The target is a response regulator receiver domain-containing protein from Cytophagales.

Target sequence: MSGSCLVYLVDDDADYQYLVGQVFNIFLPQHRIRFFANGADLVNAIHSTSPTATELPAAILLDVDMPHMDGFQTLAAIKQQPGWQQINVIMMTNRDQAEYREESERLGAFAFLLKPISLPEIQKEMTQICETGGNFPG

Starting binder sequence: SRETELEYYRILVDRFLPDFSEEDKEFIVRALDVMVGLRFKIQDGEEPTEEDLKEVEEIKRRLADFVEKNRKRLSKFVLRIFERLLKR

The two are predicted to dock like this:
């Protein structure tokens, strides 16, 4: 379908993944989302994927606080992977702290968001991501 | 469509409130329909009517009462969602 967007979400919270999935089903059925429970699973998927325009996500949403390999470690790994450095990575956190924002910027994140958790918040953010192809207007 | 959205709200309510009565689940679906619908209306640039605002304030009061009555039965995840929805 023309205009379809693929988003990756990396978050260890299965309830959050389920909620976001339902937002796609309810409000964004033309778009796709793929879930990863941790950064290692994402990195493994990136290593085993030949990048083509039709297979790459428009954006990767990364939860900052994950066990074993946190979001910042995962961001750094994505930016080191050939063919993936240009994919917009949007960091999400439950903590609105200046140091998290600074670290996100230092590691090359495209944006830094307070994690949306209500239906309207999730719908708004995912719509914006999918409408811009992962390139938020300034 | 609105019918499709109501079906998904029920799926969410069944998933996150499995131990609640059918009457309670129907109430929460109604609350989501009213509150989420108004927020989408506002996000789309529409002005809420006086009726919209009255309906939302009534449903918010009822939802707040539901949350307080059932706080110990609600997961932290569900509580965060309801609290975010109830905020002004």
């Amino acid at each position: 379908m023309s205009g379809s967007c693929l988003v990756y979400l990396v978050d260890d919270d299965a309830d959050y993944q389920y909620l976001v999935g339902q937002v796609f089903n309810i409000f964004l059925p033309q778009h796709r989302i793929r879930f990863f429970a941790n950064g290692a699973d994402l990195v493994n998927a990136i290593h085993s994927t030949s990048p083509t325009a039709t297979e790459l996500p428009a954006a990767i949403l990364l939860d900052v606080d994950m066990p074993h390999m946190d979001g910042f470690q995962t961001l750094a790994a994505i930016k080191q992977q050939p063919g993936w450095q240009q994919i917009n990575v949007i960091m999400m956190t439950n903590r609105d702290q200046a140091e998290y924002r600074e670290e996100s910027e230092r590691l090359g994140a495209f944006a830094f968001l307070l994690k949306p958790i209500s239906l309207p918040e999730i719908q708004k953010e995912m719509t914006q991501i999918c409408e811009t192809g992962g390139n938020f207007p300034g | 469509s609105r019918e499709t959205e109501l079906e998904y709200y029920r799926i969410l309510v069944d998933r996150f409130l499995p131990d609640f009565s059918e009457e309670d689940k129907e109430f929460i679906v109604r609350a989501l329909d009213v509150m989420v619908g108004l927020r989408f209306k506002i996000q789309d640039g529409e002005e809420p009517t006086e009726e919209d605002l009255k309906e939302v304030e009534e449903i918010k009061r009822r939802l707040a009462d539901f949350v307080e009555k059932n706080r110990k039965r609600l997961s932290k995840f569900v509580l965060r969602i309801f609290e975010r929805l109830l905020k002004r």

All structures and outcomes described here are computed predictions, and none has been tested experimentally.

The first variant changes I to Y at position 11, in helix 1 of the starting binder, where the isoleucine only grazes target Y18. Placed in the template (the best design so far, here the starting one), the substitution shifts predicted binding very unfavorably. The variant cannot be placed on the target with confidence, so no contacts explain the result, though the ring may be too bulky for the site.

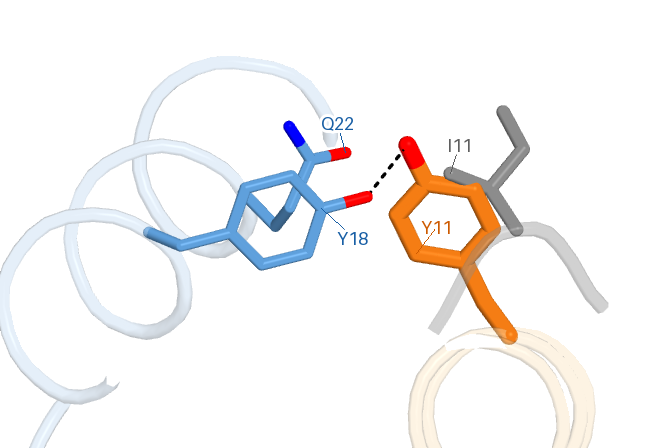
I to Y at position 11, with the old side chain in gray, the new one in orange, and target Y18 and Q22 in blue. Each close-up shows one of several predicted models, with close polar atoms joined by dashes; some don't hold up in repeat predictions, and the text doesn't count them.

In helix 4, I to F at position 81 replaces a side chain in marginal contact with target L19 and I117. The modeled complex suggests that this tightens binding, and the variant becomes the template. F81 rests against both residues, probably because the larger ring spans a hydrophobic gap that isoleucine leaves open. Helix 1 also adjusts: binder T4 and Y8 reach target F27, binder E5 replaces Y9 against target L119, and binder L12 leaves target Y18 and L19.

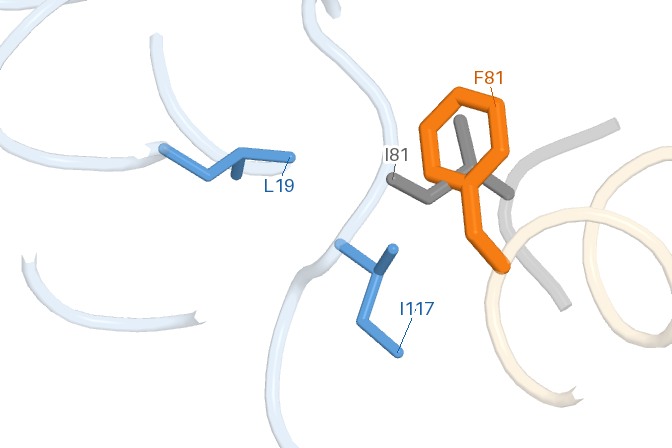
I to F at position 81, with target L19 and I117.

R to L at position 39, in helix 2, replaces an arginine lying against target P120. In this variant, the predicted interaction is weakened. L39 only brushes target S118, and despite some new hydrophobic contacts elsewhere, binder F81 loses target L19 and binder R84 loses its salt bridge to target E121. The position may be better suited to a side chain with a polar end.

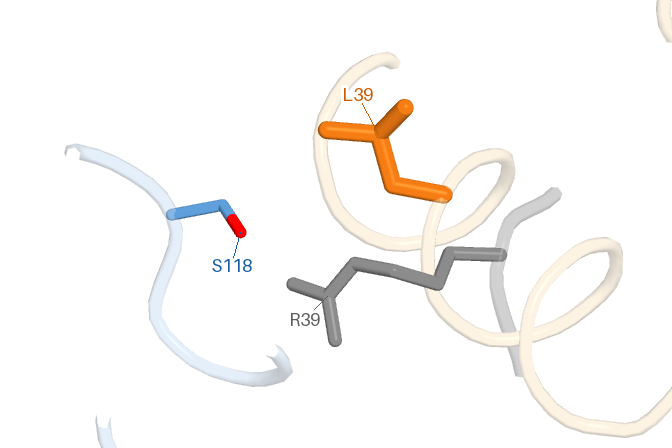
R to L at position 39, with target S118 and the old binder superimposed on the new pose.

S to H at position 75 alters a binder loop residue that lightly touches target D15. In the template, this substitution shifts computed binding strongly for the worse. H75 hydrogen bonds to D15 and binder K76 forms a salt bridge with target D13, but binder F81 loses target L19 and I117, and binder R39 loses target P120. The added polar contacts appear to come at the expense of more valuable hydrophobic packing.

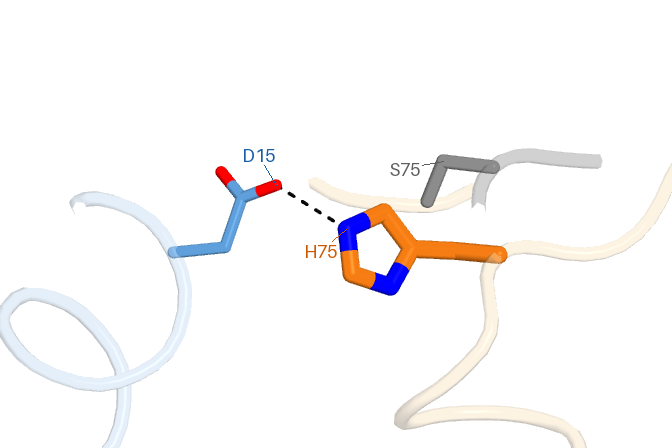
S to H at position 75, with target D15.

I to F at position 11 replaces an isoleucine that, in the current template, sits against target Q22. Modeling suggests that binding loosens greatly, and it yields no reliable arrangement of the complex. Because phenylalanine and tyrosine fare alike, the likely problem is the aromatic ring rather than the tyrosine hydroxyl.

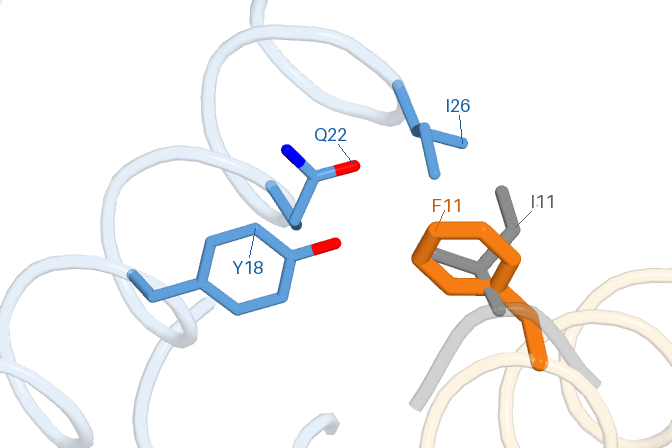
I to F at position 11, with target Y18, Q22 and I26.

R to F at position 84, in helix 4, removes an arginine that lies along target L114 and I117, hydrogen bonds to the backbone of target K115 and pairs with target E121. The predicted interaction is much weaker in this variant, and the binder's placement is uncertain. Phenylalanine offers nonpolar surface but neither a charge nor a side-chain hydrogen bond donor, which this part of the target probably needs.

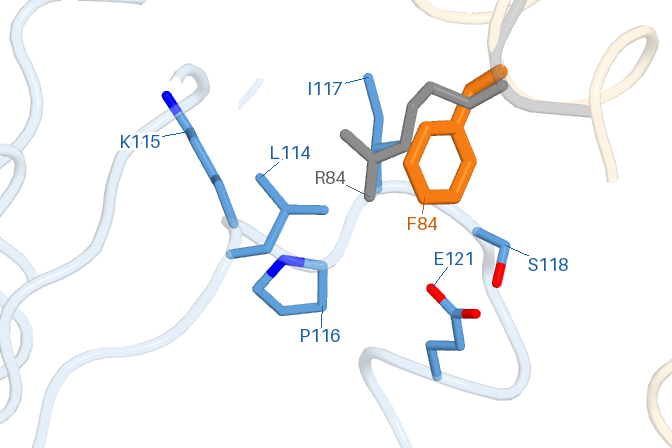
R to F at position 84, with target L114, K115, P116, I117, S118 and E121.

F to Y at position 16 adds a hydroxyl to a helix 1 ring that contacts target D15 and Y18. Introduced into the template, it shifts predicted binding unfavorably. The tyrosine keeps both contacts and hydrogen bonds to the D15 backbone, while binder L12 regains target Y18 and L19. Binder F81, however, loses target L19, so accommodating the hydroxyl may disturb more useful packing in helix 4.

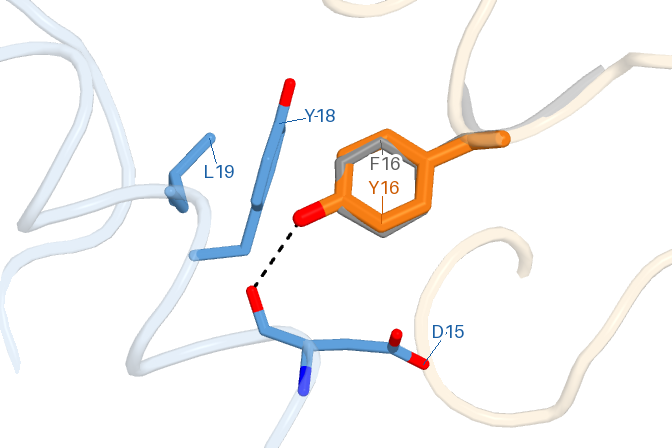
F to Y at position 16, with target D15, Y18 and L19.

Y to R at position 8 replaces a helix 1 tyrosine nestled among target Q22, V23, I26, F27 and L119. The model suggests far looser binding than for the template and gives no trustworthy bound position. A plausible cause is the cost of putting a charged group into a largely hydrophobic pocket while removing the ring that filled it.

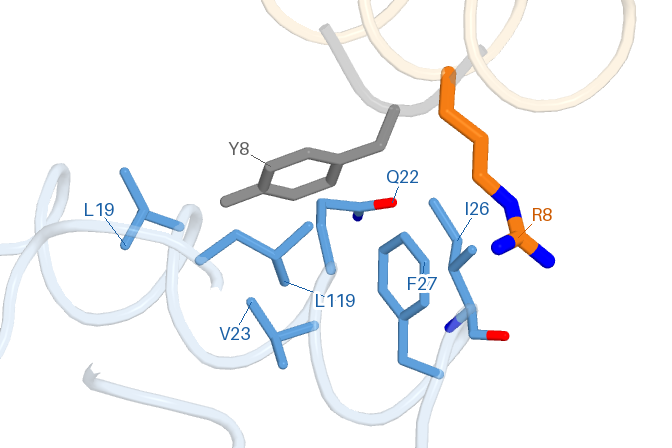
Y to R at position 8, overlaid on the template's pose, with target L19, Q22, V23, I26, F27 and L119.

T to K at position 4, early in helix 1, replaces a threonine in contact with target F27. In this variant, the predicted interaction is strengthened, and K4 joins F81 in the template. The lysine reaches target I26 as well as F27, perhaps because its long aliphatic stem can cover both while its charge stays in solvent. Binder I11, V36 and F40 gain contacts with target Y18, P120 and L119, respectively, while binder R39 draws back from P120.

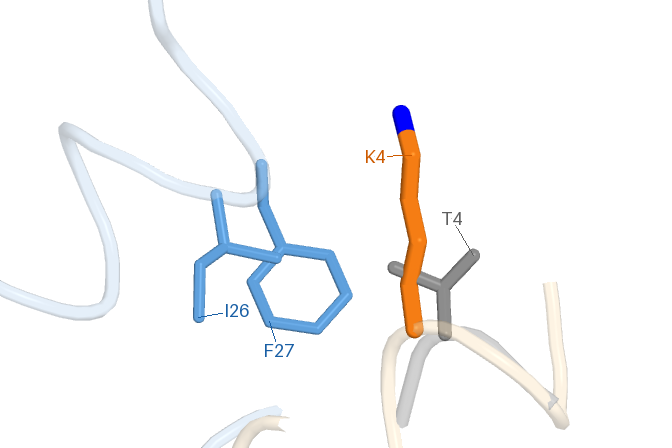
T to K at position 4, with target I26 and F27.

V to G at position 36 removes a helix 2 side chain that rests on target P120. Made in the template, the substitution moves expected binding sharply in the unfavorable direction. No dependable complex emerges, but glycine presumably leaves a void beside the proline and may also destabilize the helix.

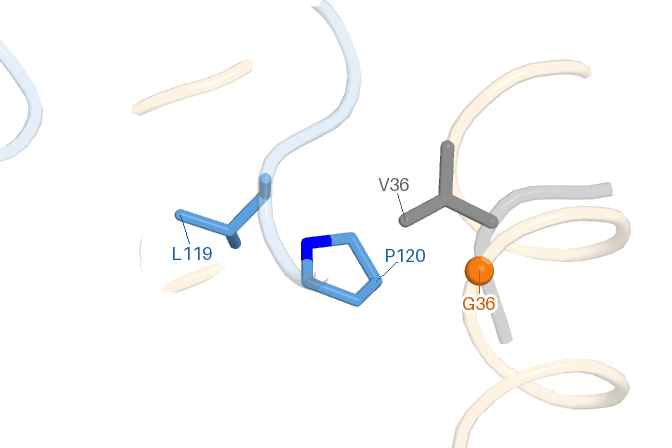
V to G at position 36, overlaid on the template's pose, with target L119 and P120.

Y to L at position 8 again replaces the tyrosine that contacts target Q22, V23, I26, F27 and L119. The modeled complex indicates looser binding. L8 keeps all of these except V23. Binder R80 gains target I117, but binder E5, V36 and F40 lose target F27, P120 and L119, respectively. Leucine seems to match the pocket's hydrophobic character without reproducing the tyrosine's shape and reach.

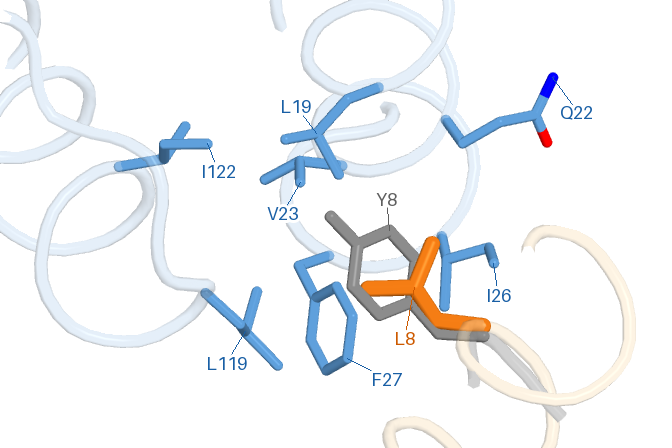
Y to L at position 8, with target L19, Q22, V23, I26, F27, L119 and I122.

Q to F at position 43 replaces a helix 2 glutamine that leans on target P120. The computed interaction is weakened in this variant. F43 touches the same proline and nothing else changes, so the contacts do not explain the loss. A nonpolar ring may be poorly suited to the neighborhood of the charged target residues E121 and K124.

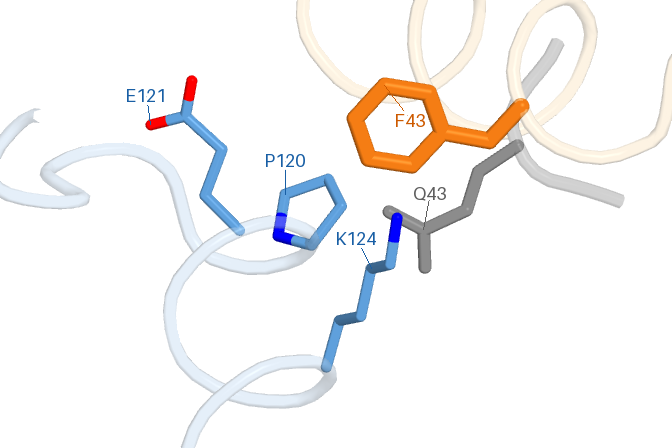
Q to F at position 43, with target P120, E121 and K124.

F to H at position 77 alters a helix 4 ring set against target D15, Y16 and L19. Placed in the template, it causes a large unfavorable shift in predicted binding. H77 retains only D15, suggesting that the smaller, more polar ring cannot cover the hydrophobic surface of target Y16 and L19.

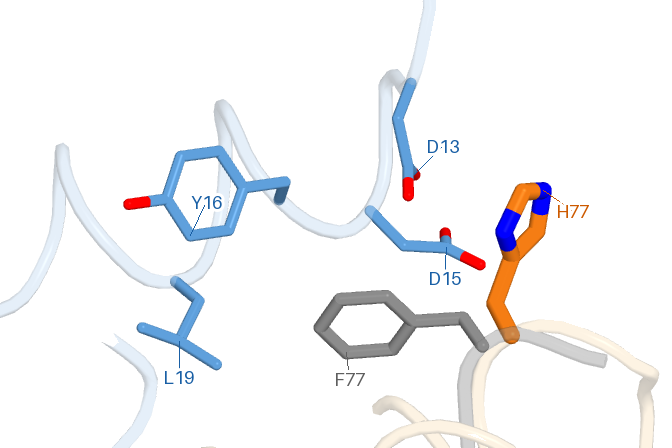
F to H at position 77, with target D13, D15, Y16 and L19.

F to S at position 77 exchanges the same ring, with its contacts to target D15, Y16 and L19, for a small polar side chain. The modeled complex points to much looser binding. S77 hydrogen bonds to D15 but reaches neither of the other residues, and binder F81 also loses target L19. As with histidine, contact with the aspartate apparently cannot make up for lost hydrophobic packing.

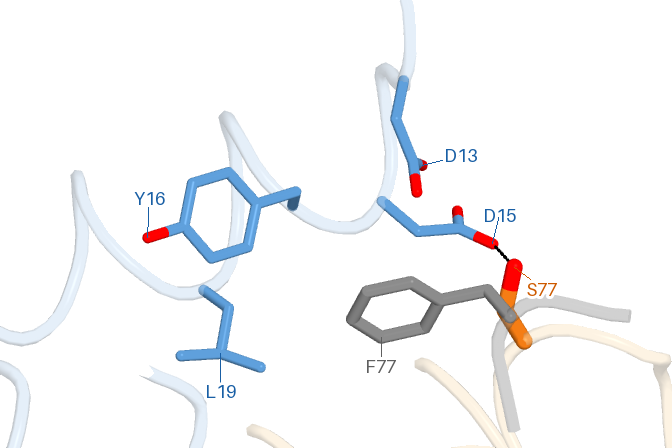
F to S at position 77, with target D13, D15, Y16 and L19.

K to F at position 4 replaces the lysine lying across target I26 and F27. In this variant, the predicted interaction is greatly weakened. F4 touches the same residues, so the contacts offer no explanation. The site may favor a flexible side chain with a water-compatible tip over a rigid nonpolar ring.

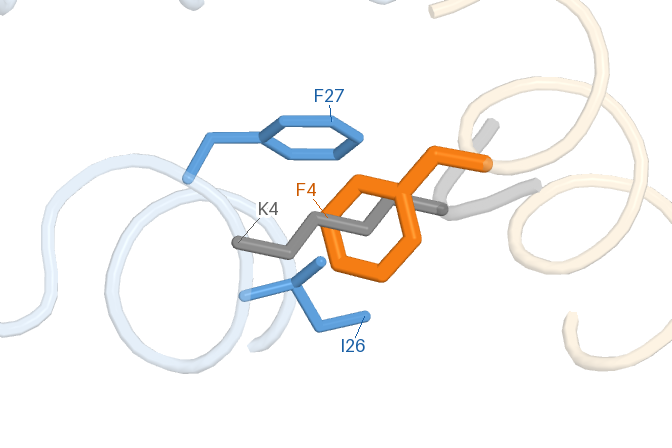
K to F at position 4, with target I26 and F27.

V to F at position 36 enlarges the side chain that meets target P120. In the template, this shifts computed binding very unfavorably, leaving the bound arrangement unresolved. Together with the glycine variant, the result suggests a close-fitting space that valine fills and phenylalanine overcrowds.

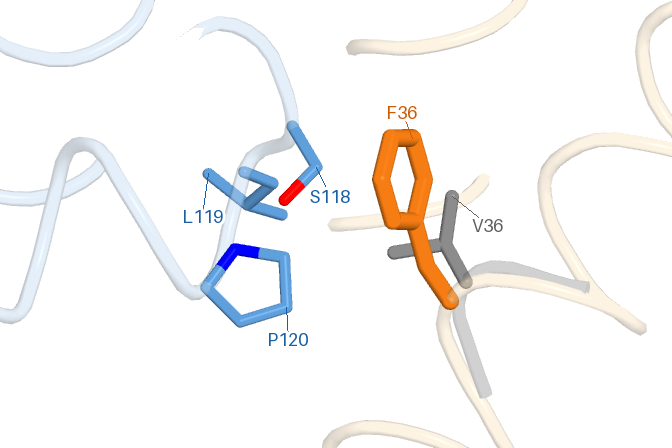
V to F at position 36, overlaid on the template's pose, with target S118, L119 and P120.

Y to W at position 8 puts a larger ring where the tyrosine meets target Q22, V23, I26, F27 and L119. The modeled complex suggests that binding loosens sharply. W8 keeps these contacts and adds target L19, but binder E5, V36 and F40 lose target F27, P120 and L119, as they do with leucine. The indole may wedge the surfaces apart, although these shared losses do not explain why it costs more than leucine.

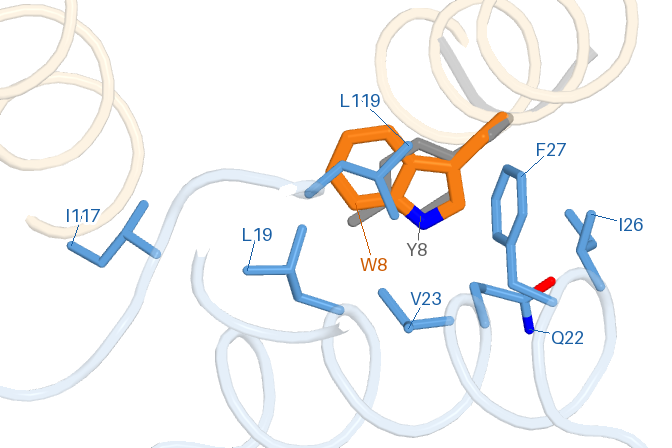
Y to W at position 8, with target L19, Q22, V23, I26, F27, I117 and L119.

R to E at position 39 reverses the charge of a residue that now only skims target S118 and P120. In this variant, the predicted interaction is strengthened, and E39 is carried into the template. The glutamate hydrogen bonds to S118 and lies against P120, while binder Q43 gains a hydrogen bond to the P120 backbone. These bonds, which the leucine variant does not gain, apparently outweigh the nearby like charge of target E121.

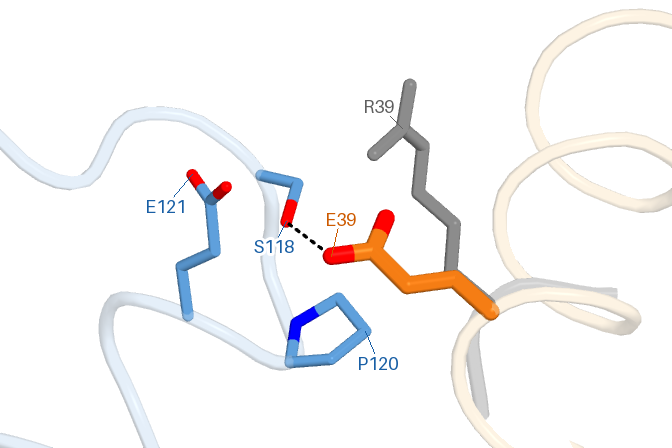
R to E at position 39, with target S118, P120 and E121.

The best design overall combines T to K at position 4, R to E at position 39 and I to F at position 81. Its predicted binding is far better than that of the starting binder, and its interface is modeled with confidence.

Final binder sequence: SREKELEYYRILVDRFLPDFSEEDKEFIVRALDVMVGLEFKIQDGEEPTEEDLKEVEEIKRRLADFVEKNRKRLSKFVLRFFERLLKR

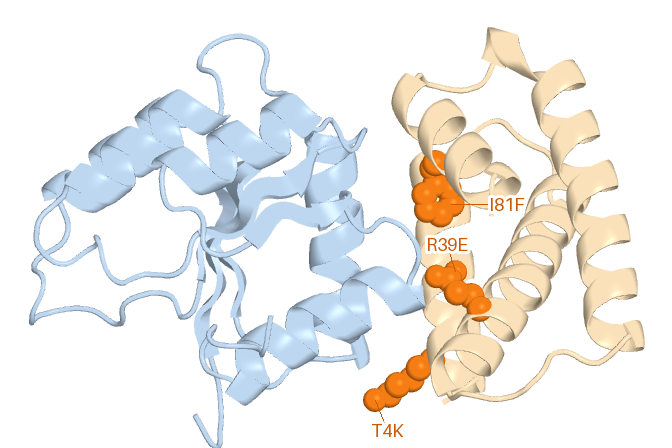
The final complex, with the target in pale blue, the binder in pale orange and the side chains that differ from the start as orange spheres.

The predictions favor a binder that covers the target's hydrophobic surface with closely fitted side chains. In helix 1, position 8 prefers tyrosine over charged, smaller or larger replacements. In the final complex it occupies the pocket formed by target Q22, V23, I26, F27 and L119 and hydrogen bonds to the backbone of target L19. In helix 4, phenylalanines at positions 77 and 81 together cover target Y16, L19 and I117. Compact aliphatic residues suit position 11, beside target Y18 and Q22, and position 36, against target P120.

Around this core, the predictions favor flexible side chains with polar ends. Binder K4 lies over target I26 and F27, binder E39 and Q43 hydrogen bond to target S118 and the P120 backbone, and binder R84 links the backbone of target K115 with target E121.

They disfavor phenylalanine at positions 4, 11, 36, 43 and 84, tyrosine at 11 and 16, glycine at 36, leucine at 39, histidine at 75 and smaller polar residues at 77. Added hydrogen bonds to target D15 also deserve caution, since each variant that gains one loses the contact between binder F81 and target L19 and is predicted to bind less well.